Interviewer: This site on a bacterial mRNA interferase sets hydrophobic strand residues beside loops rich in polar and charged groups. How can one antibody Fv satisfy both kinds of surface?

The target: MKEQFEIWLVNLNPSRGTEPGKIRPSVVIQTNLLNQLDHPSTLICPITSQLSDEENILRVKVEGKGTGLEQESEILVDQIRALDNRRFIEKLGKINKEKALELQRKLKAVLDF

The starting design: VH: QVQLVQSGAEVKKPGASVKVSCKASGYNIKFFAMNWMRQAPGQGLEWMGWINLYFDKITYADKFQGRVTFTLDTSISTAYMELSRLRSDDTAVYYCARLGYDDGGNALEYWGQGTLVTVSS VL: DVVMTQSPLSLPVTLGQPASISCRSSQSLLNSDGKNLLHWYLQKPGQSPQLLIYLASNRASGVPDRFSGSGSGTDFTLKISRVEAEDVGVYYCMQSLNGLYTFGQGTKLEIK

Folding the sequences together gives this model.
Amino acid sequence: MKEQFEIWLVNLNPSRGTEPGKIRPSVVIQTNLLNQLDHPSTLICPITSQLSDEENILRVKVEGKGTGLEQESEILVDQIRALDNRRFIEKLGKINKEKALELQRKLKAVLDF
Amino acid sequence: QVQLVQSGAEVKKPGASVKVSCKASGYNIKFFAMNWMRQAPGQGLEWMGWINLYFDKITYADKFQGRVTFTLDTSISTAYMELSRLRSDDTAVYYCARLGYDDGGNALEYWGQGTLVTVSS
Amino acid sequence: DVVMTQSPLSLPVTLGQPASISCRSSQSLLNSDGKNLLHWYLQKPGQSPQLLIYLASNRASGVPDRFSGSGSGTDFTLKISRVEAEDVGVYYCMQSLNGLYTFGQGTKLEIK
């Protein structure tokens, strides 16, 4: 269902929370090996519209076309989270291959692989 | 693009009800809270509440509890605000607005054009 | 109930000069994530409100960099470094704590 590097709208509320502002975009970073096995959780990085002023290891810049994002945004590389699959709401789009490669490099760097 | 387009101006007598519509495009109305505000002539903005079908939750501001009803029709992507037992001081421009969906998702980022409701005898 | 108080309520400014608007909250707007749930809107004459600043200090998309927001907890400030004719309108702060929203009274900015 979900595939790596797709952008999804997700529910980040704590258990049973219903705050409207906790429905947020994220990018799937989990391997498709787990995604295809119906693993009950999915690893993601959240996405923010609060743009940084500088290039850095912790951010990947993403833009609207093909992504389904409402404006230019950044992936928060170091904010890796596992989400229960029931928290995934709607697919918005997918990051392009160039950005996927950048994200992979920065994930490796942040994790010292 | 997200757009919110509201129904036209209305003139009502005291004691009547009014139902203002807000047609949403560019997103799935089910997943995002729709907020309602009003602004009396020469006055500030006043929040009336919100509805979110994904959470099956409606929150009304205390001032409007018991007089206002929010509904959604997802088949036509339209939100409704109905205000009953109208008084002359309910004369206002009524707005729908949606939160943004990133880290700034507590801010009302998208606004309708407003609907003037005039209550006069 | 969270009460939001703006000052001044009327702000005549000479074109090209700075302007500053204060917003005070009856309780802290700092959430557990360290974010201030305070936002600024501009309503130009005859228009719907538009978002200027979110989370106290972040400019919304398309907002000129002459607009800046600051503050934390209960005291917040919107600054315009050089007022332009297009900045005329009413400025509102809004809090969003716990999914319940309150606007300040508004500050009417005019060119004198």

Designer: Initially, heavy-chain aromatics cover the target's L9, I23 and I89, while heavy R98 forms a salt bridge with its E70. Binder residues are marked heavy or light, and unmarked ones are the target's. Numbering runs sequentially along each chain. All structures and effects come from computational prediction, and none is confirmed by experiment.

Interviewer: What happens with heavy Y54H in CDR-H2, plus heavy Y101R and heavy L108F in CDR-H3?

Designer: The predicted effect is strongly negative. Heavy Y54 normally rests against N11, I23 and I89, and heavy Y101 against P25, L69 and E70, while heavy L108 has no stable contact. The variant cannot be placed reliably, so its contacts are unknown.

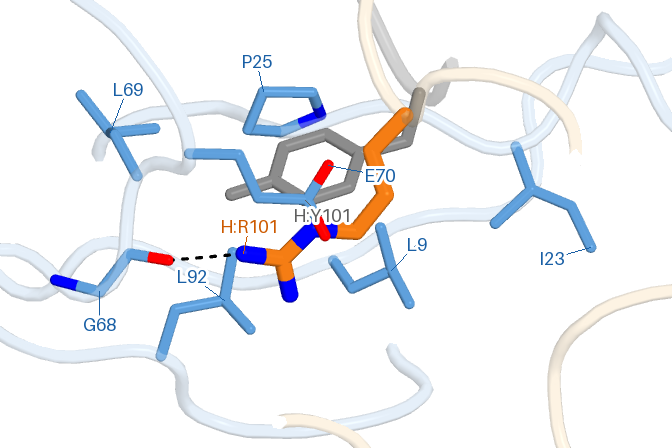
Heavy Y101R near P25, L69 and E70, with the old side chain gray, the new one orange and target residues blue. These views use one predicted model apiece and draw its polar contacts as dashes; the description keeps to bonds found in a majority of the models.

Interviewer: And heavy Y101D with heavy Y110N, also in CDR-H3?

Designer: That falls far behind in the prediction, with no dependable pose. Heavy Y110 hydrogen bonds to E70 beforehand, so both substitutions remove its partners, and the aspartate may also repel it.

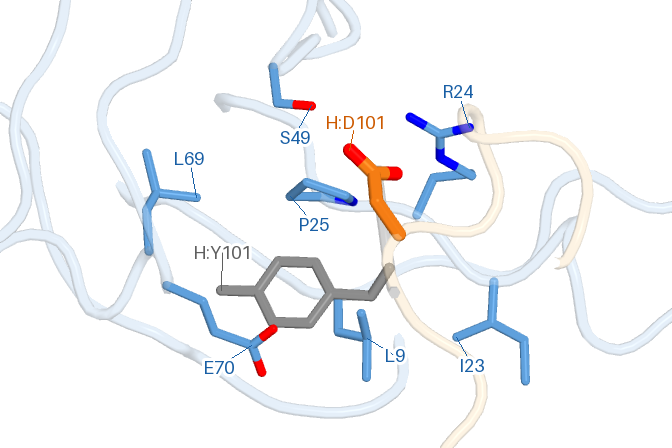
Heavy Y101D, overlaid on the earlier pose, near P25, L69 and E70.

Interviewer: What about heavy K57Q in CDR-H2 with light Y54L in the framework?

Designer: Predicted affinity increases, and both enter the working design. Heavy Q57 trades the lysine's hydrogen bond to T18 for bonds to the backbone of E19 and G21, a natural role for an amide. Light L54 settles against Q50, which the tyrosine only grazes. Either substitution could be responsible.

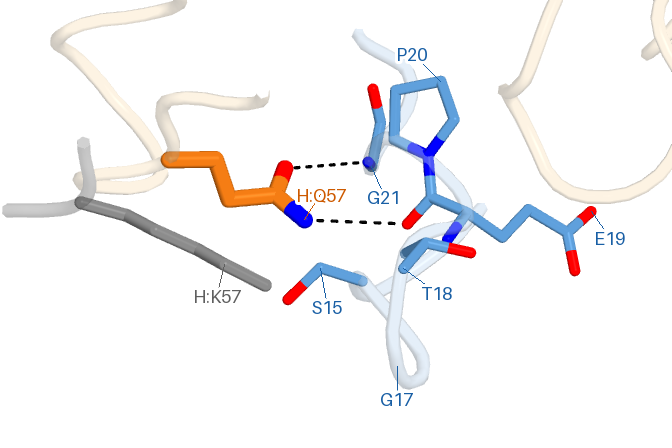
Heavy K57Q beside T18, E19 and G21.

Interviewer: How do heavy R98N and heavy D102T fare in CDR-H3?

Designer: The calculation strongly disfavors them and finds no trustworthy pose. Asparagine lacks the charge for the E70 salt bridge, and heavy D102's hydrogen bond to S49 may be lost too.

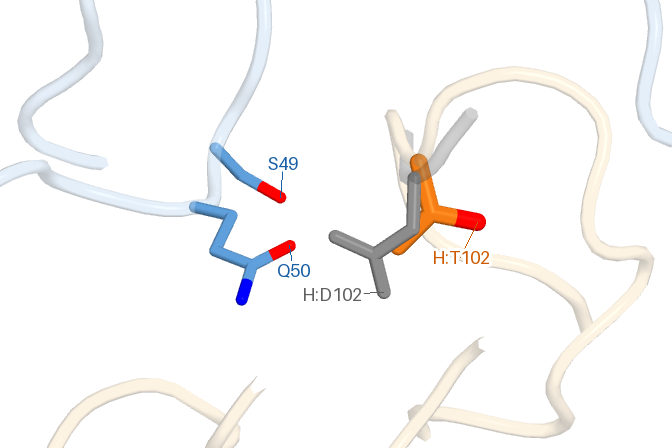
Heavy D102T beside S49 and Q50.

Interviewer: And heavy R98Y, with light L55T in CDR-L2?

Designer: This trial underperforms in silico. Heavy Y98 offers E70 a neutral hydrogen bond in place of the salt bridge, and heavy Y110 loses its own bond there. Light T55 gives up a faint touch on Q50. I infer that E70 prefers a positive partner.

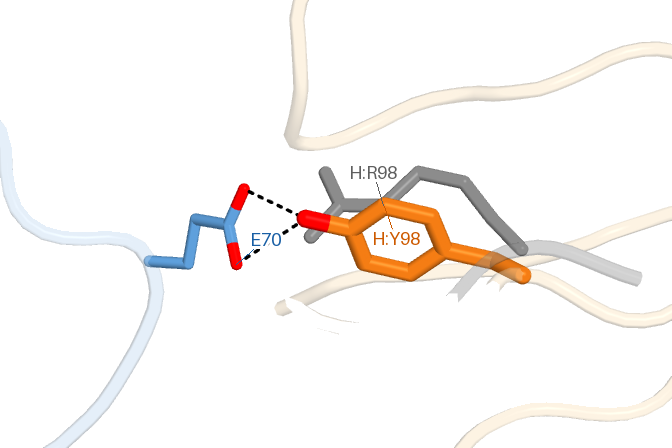
Heavy R98Y beside E70.

Interviewer: What if CDR-H3 takes heavy Y101K, heavy D102Q and heavy D103T?

Designer: Predicted affinity decreases sharply, and the pose becomes uncertain. This replaces the ring against P25 and E70, the hydrogen-bond partner of S49, and an aspartate skimming R24, T48 and Q50. Their shares cannot be separated.

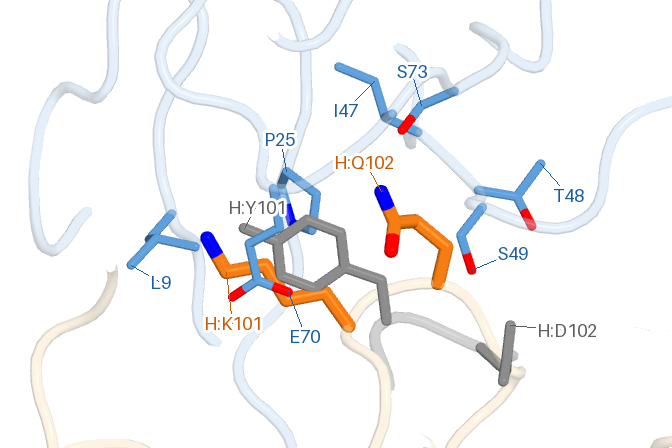
Heavy Y101K and heavy D102Q, overlaid on the earlier pose, near P25, S49 and E70.

Interviewer: How about heavy Y27R in CDR-H1 and light G99I in CDR-L3?

Designer: The predicted effect is about neutral, and neither is kept. Heavy R27 swaps a marginal E70 contact for a salt bridge with E90, while light I99, like the glycine, only brushes T18. Losses elsewhere, including heavy N106's hydrogen bond to K22, may offset the bridge.

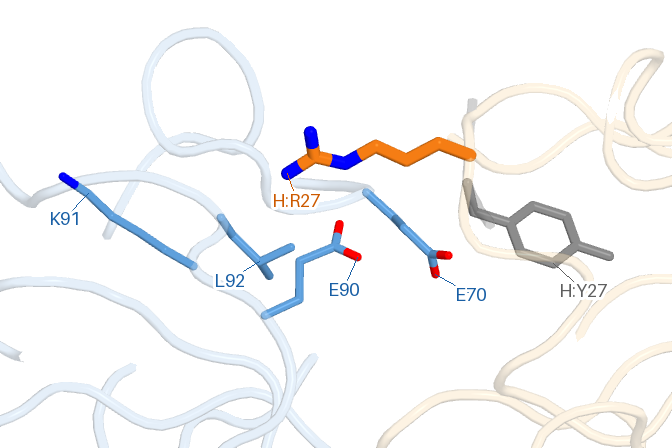
Heavy Y27R near E70 and E90.

Interviewer: And heavy Y101F with heavy E109D, both in CDR-H3?

Designer: They underperform badly in silico, leaving no reliable pose. One removes a hydroxyl from the ring beside P25 and E70, and the other shortens the side chain that hydrogen bonds to Q71. Those contacts hardly explain so large a drop.

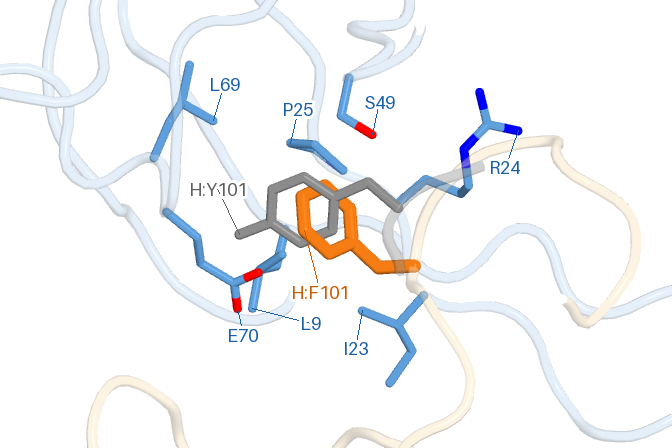
Heavy Y101F near P25 and E70.

Interviewer: What do heavy E109L and light L54F do?

Designer: They come out ahead in the prediction and join the working design. Heavy L109 lies against Q71 instead of hydrogen bonding to it, and light F54 leans on S49 where the leucine meets Q50. Nonpolar side chains may suit these polar loops by fitting against their carbon atoms.

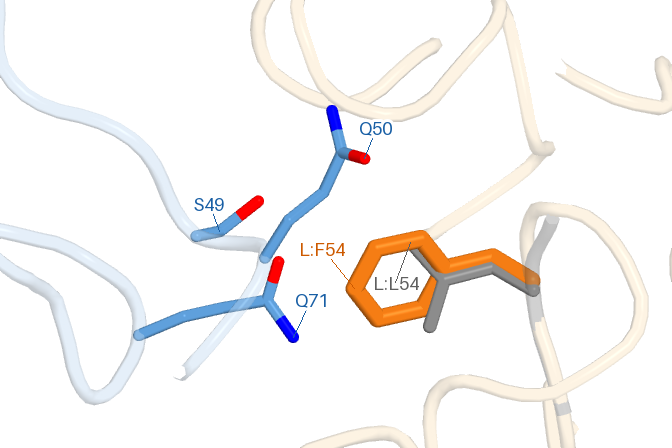
Light L54F near S49, Q50 and Q71, with the old binder overlaid on the new pose.

Interviewer: And heavy F55Y in CDR-H2 with heavy L109I?

Designer: The predicted effect is negative. Heavy F55 covers N11, G21 and I23, whereas the tyrosine hydrogen bonds to N11 but leaves I23. Heavy I109 scarcely reaches Q71, perhaps because it branches nearer the backbone. The new bond apparently cannot repay the lost packing.

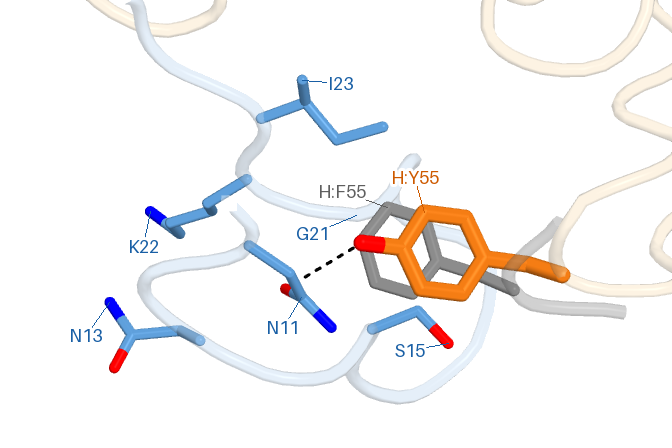
Heavy F55Y near N11, G21 and I23.

Interviewer: What about light L55F and light G99P?

Designer: The calculation disfavors the pair. Light F55 keeps the leucine's Q50 contact, and light P99 presses on T18 where the glycine merely skims E19 and P20. Heavy D102 loses R24, but the contacts give no clear explanation.

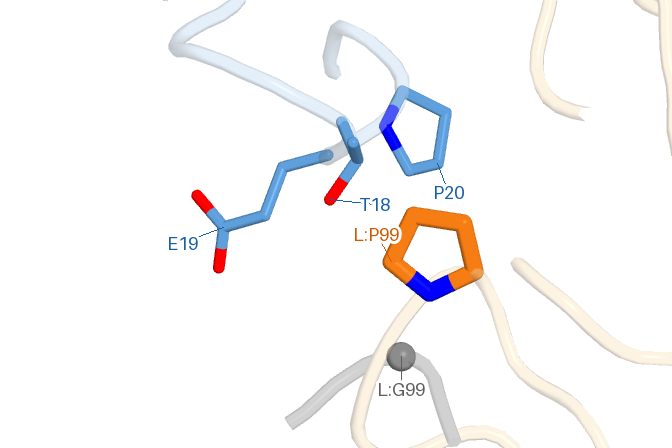
Light G99P beside T18, E19 and P20.

Interviewer: How does the trial of heavy F55T and heavy D103S go?

Designer: It comes out far behind in the prediction, without a credible pose. In the working design, heavy D103 hydrogen bonds to T48, S49 and, through its own backbone, Q50. Serine may be too short for that network, and threonine probably cannot match the ring's coverage of N11, G21 and I23.

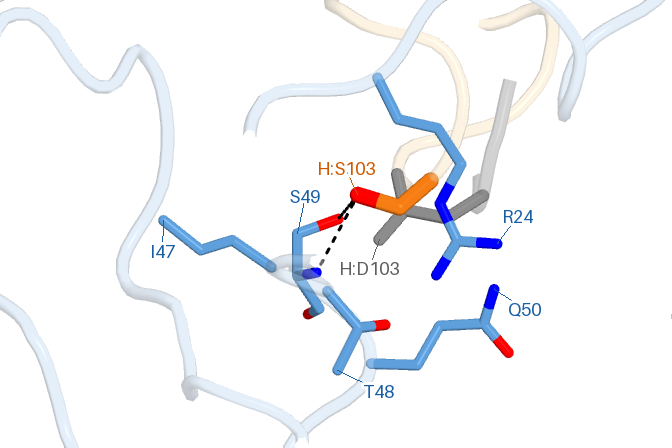
Heavy D103S near T48, S49 and Q50.

Interviewer: And heavy F55L with light F54Q?

Designer: Predicted affinity is essentially unchanged, so the working design stays. Both rings give way to glancing contacts, heavy L55 around N11 and light Q54 around S49. Heavy F31 gains L9 and E90, which might compensate. Neither ring appears indispensable.

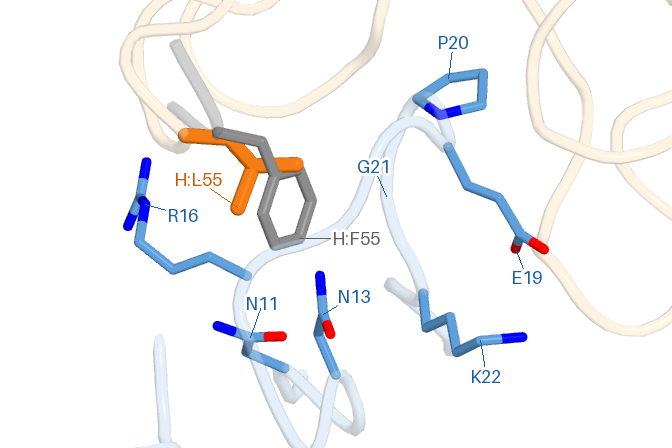
Heavy F55L near N11, E19 and P20.

Interviewer: What if heavy Q57K and light F54Y restore the starting residues?

Designer: Predicted affinity decreases, and the pose shifts. Heavy K57 bonds to T18 rather than the E19 backbone, and light Y54 sits on Q50 rather than S49. Heavy D102 also loses its backbone pairing with I23, so the cost may extend beyond the substituted positions.

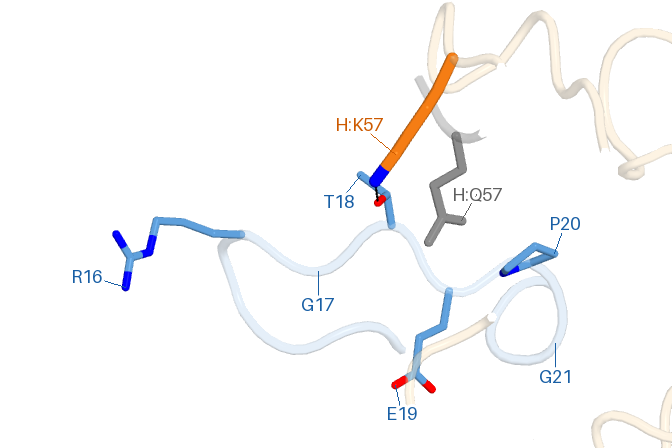
Heavy Q57K beside T18 and E19.

Interviewer: And heavy Y101F, heavy N106E and heavy Y110A, all in CDR-H3?

Designer: They underperform in silico. Heavy F101 keeps L9 and E70 and gains L92, but loses R24 and P25. Heavy E106 loosens the asparagine's contact with P20, and heavy A110 gives up both packing and a hydrogen bond with E70. Any of these could matter.

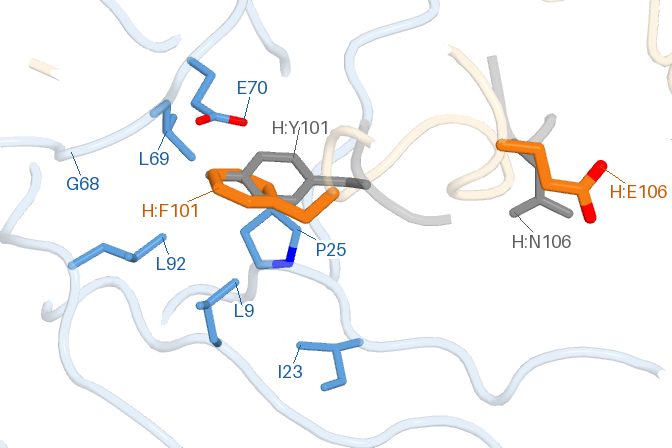
Heavy Y101F and heavy N106E, with L9, P25, E70 and L92.

Interviewer: What about heavy F31L in CDR-H1, heavy N52D in CDR-H2 and heavy G104M in CDR-H3?

Designer: The calculation favors them, and all enter the working design. Heavy M104 lies across S49 and Q71, where the glycine only grazes S49. Heavy L31 keeps the ring's I89 contact, and heavy D52 brushes P20 and G21 from a previously unengaged position. The long, flexible methionine is a plausible cause, though no trial isolates it.

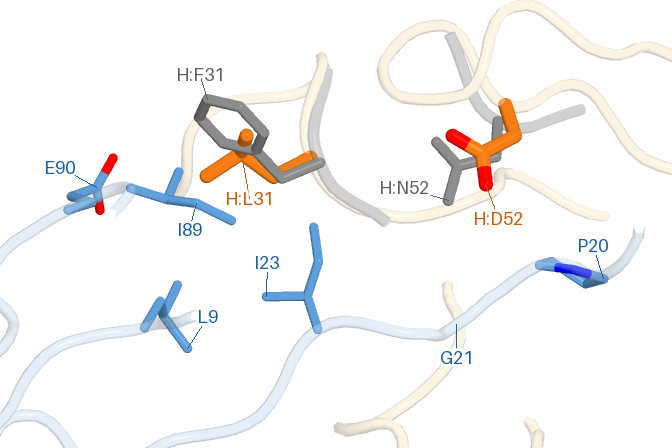
Heavy F31L and heavy N52D, with P20, G21 and I89.

Interviewer: Which design is best overall?

Designer: This one, which comes out far ahead of the start in the prediction, with moderate confidence in its interface. It carries heavy F31L, N52D, K57Q, G104M and E109L, plus light Y54F.

Its sequence: VH: QVQLVQSGAEVKKPGASVKVSCKASGYNIKLFAMNWMRQAPGQGLEWMGWIDLYFDQITYADKFQGRVTFTLDTSISTAYMELSRLRSDDTAVYYCARLGYDDMGNALLYWGQGTLVTVSS VL: DVVMTQSPLSLPVTLGQPASISCRSSQSLLNSDGKNLLHWYLQKPGQSPQLLIFLASNRASGVPDRFSGSGSGTDFTLKISRVEAEDVGVYYCMQSLNGLYTFGQGTKLEIK

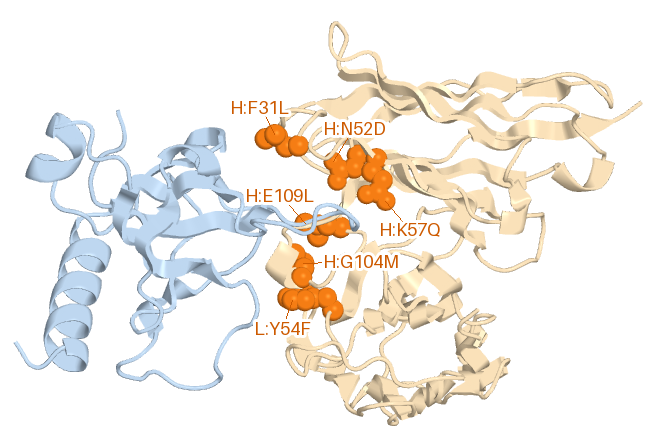
The final complex, with the target pale blue, the binder pale orange and side chains that differ from the start as orange spheres.

Interviewer: So what does this target want from a binder?

Designer: The predictions favor an interface built around CDR-H3. That means a positive heavy R98 and an aromatic heavy Y110 at E70, heavy Y101 spanning L9, P25 and E70, heavy D102 paired with the I23 backbone, and heavy D103 hydrogen bonding to T48 and S49. They also favor nonpolar bulk against S49 and Q71, supplied by heavy M104, heavy L109 and light F54. Elsewhere, the favored design has hydrophobic cover over I23 and I89, and a neutral amide at heavy Q57 beside the T18 loop.

They disfavor variants that put charge at heavy 101, remove it from heavy 98, shrink heavy 110, or place small hydroxyl side chains at heavy 103. Because the substitutions come in groups, each preference remains an inference.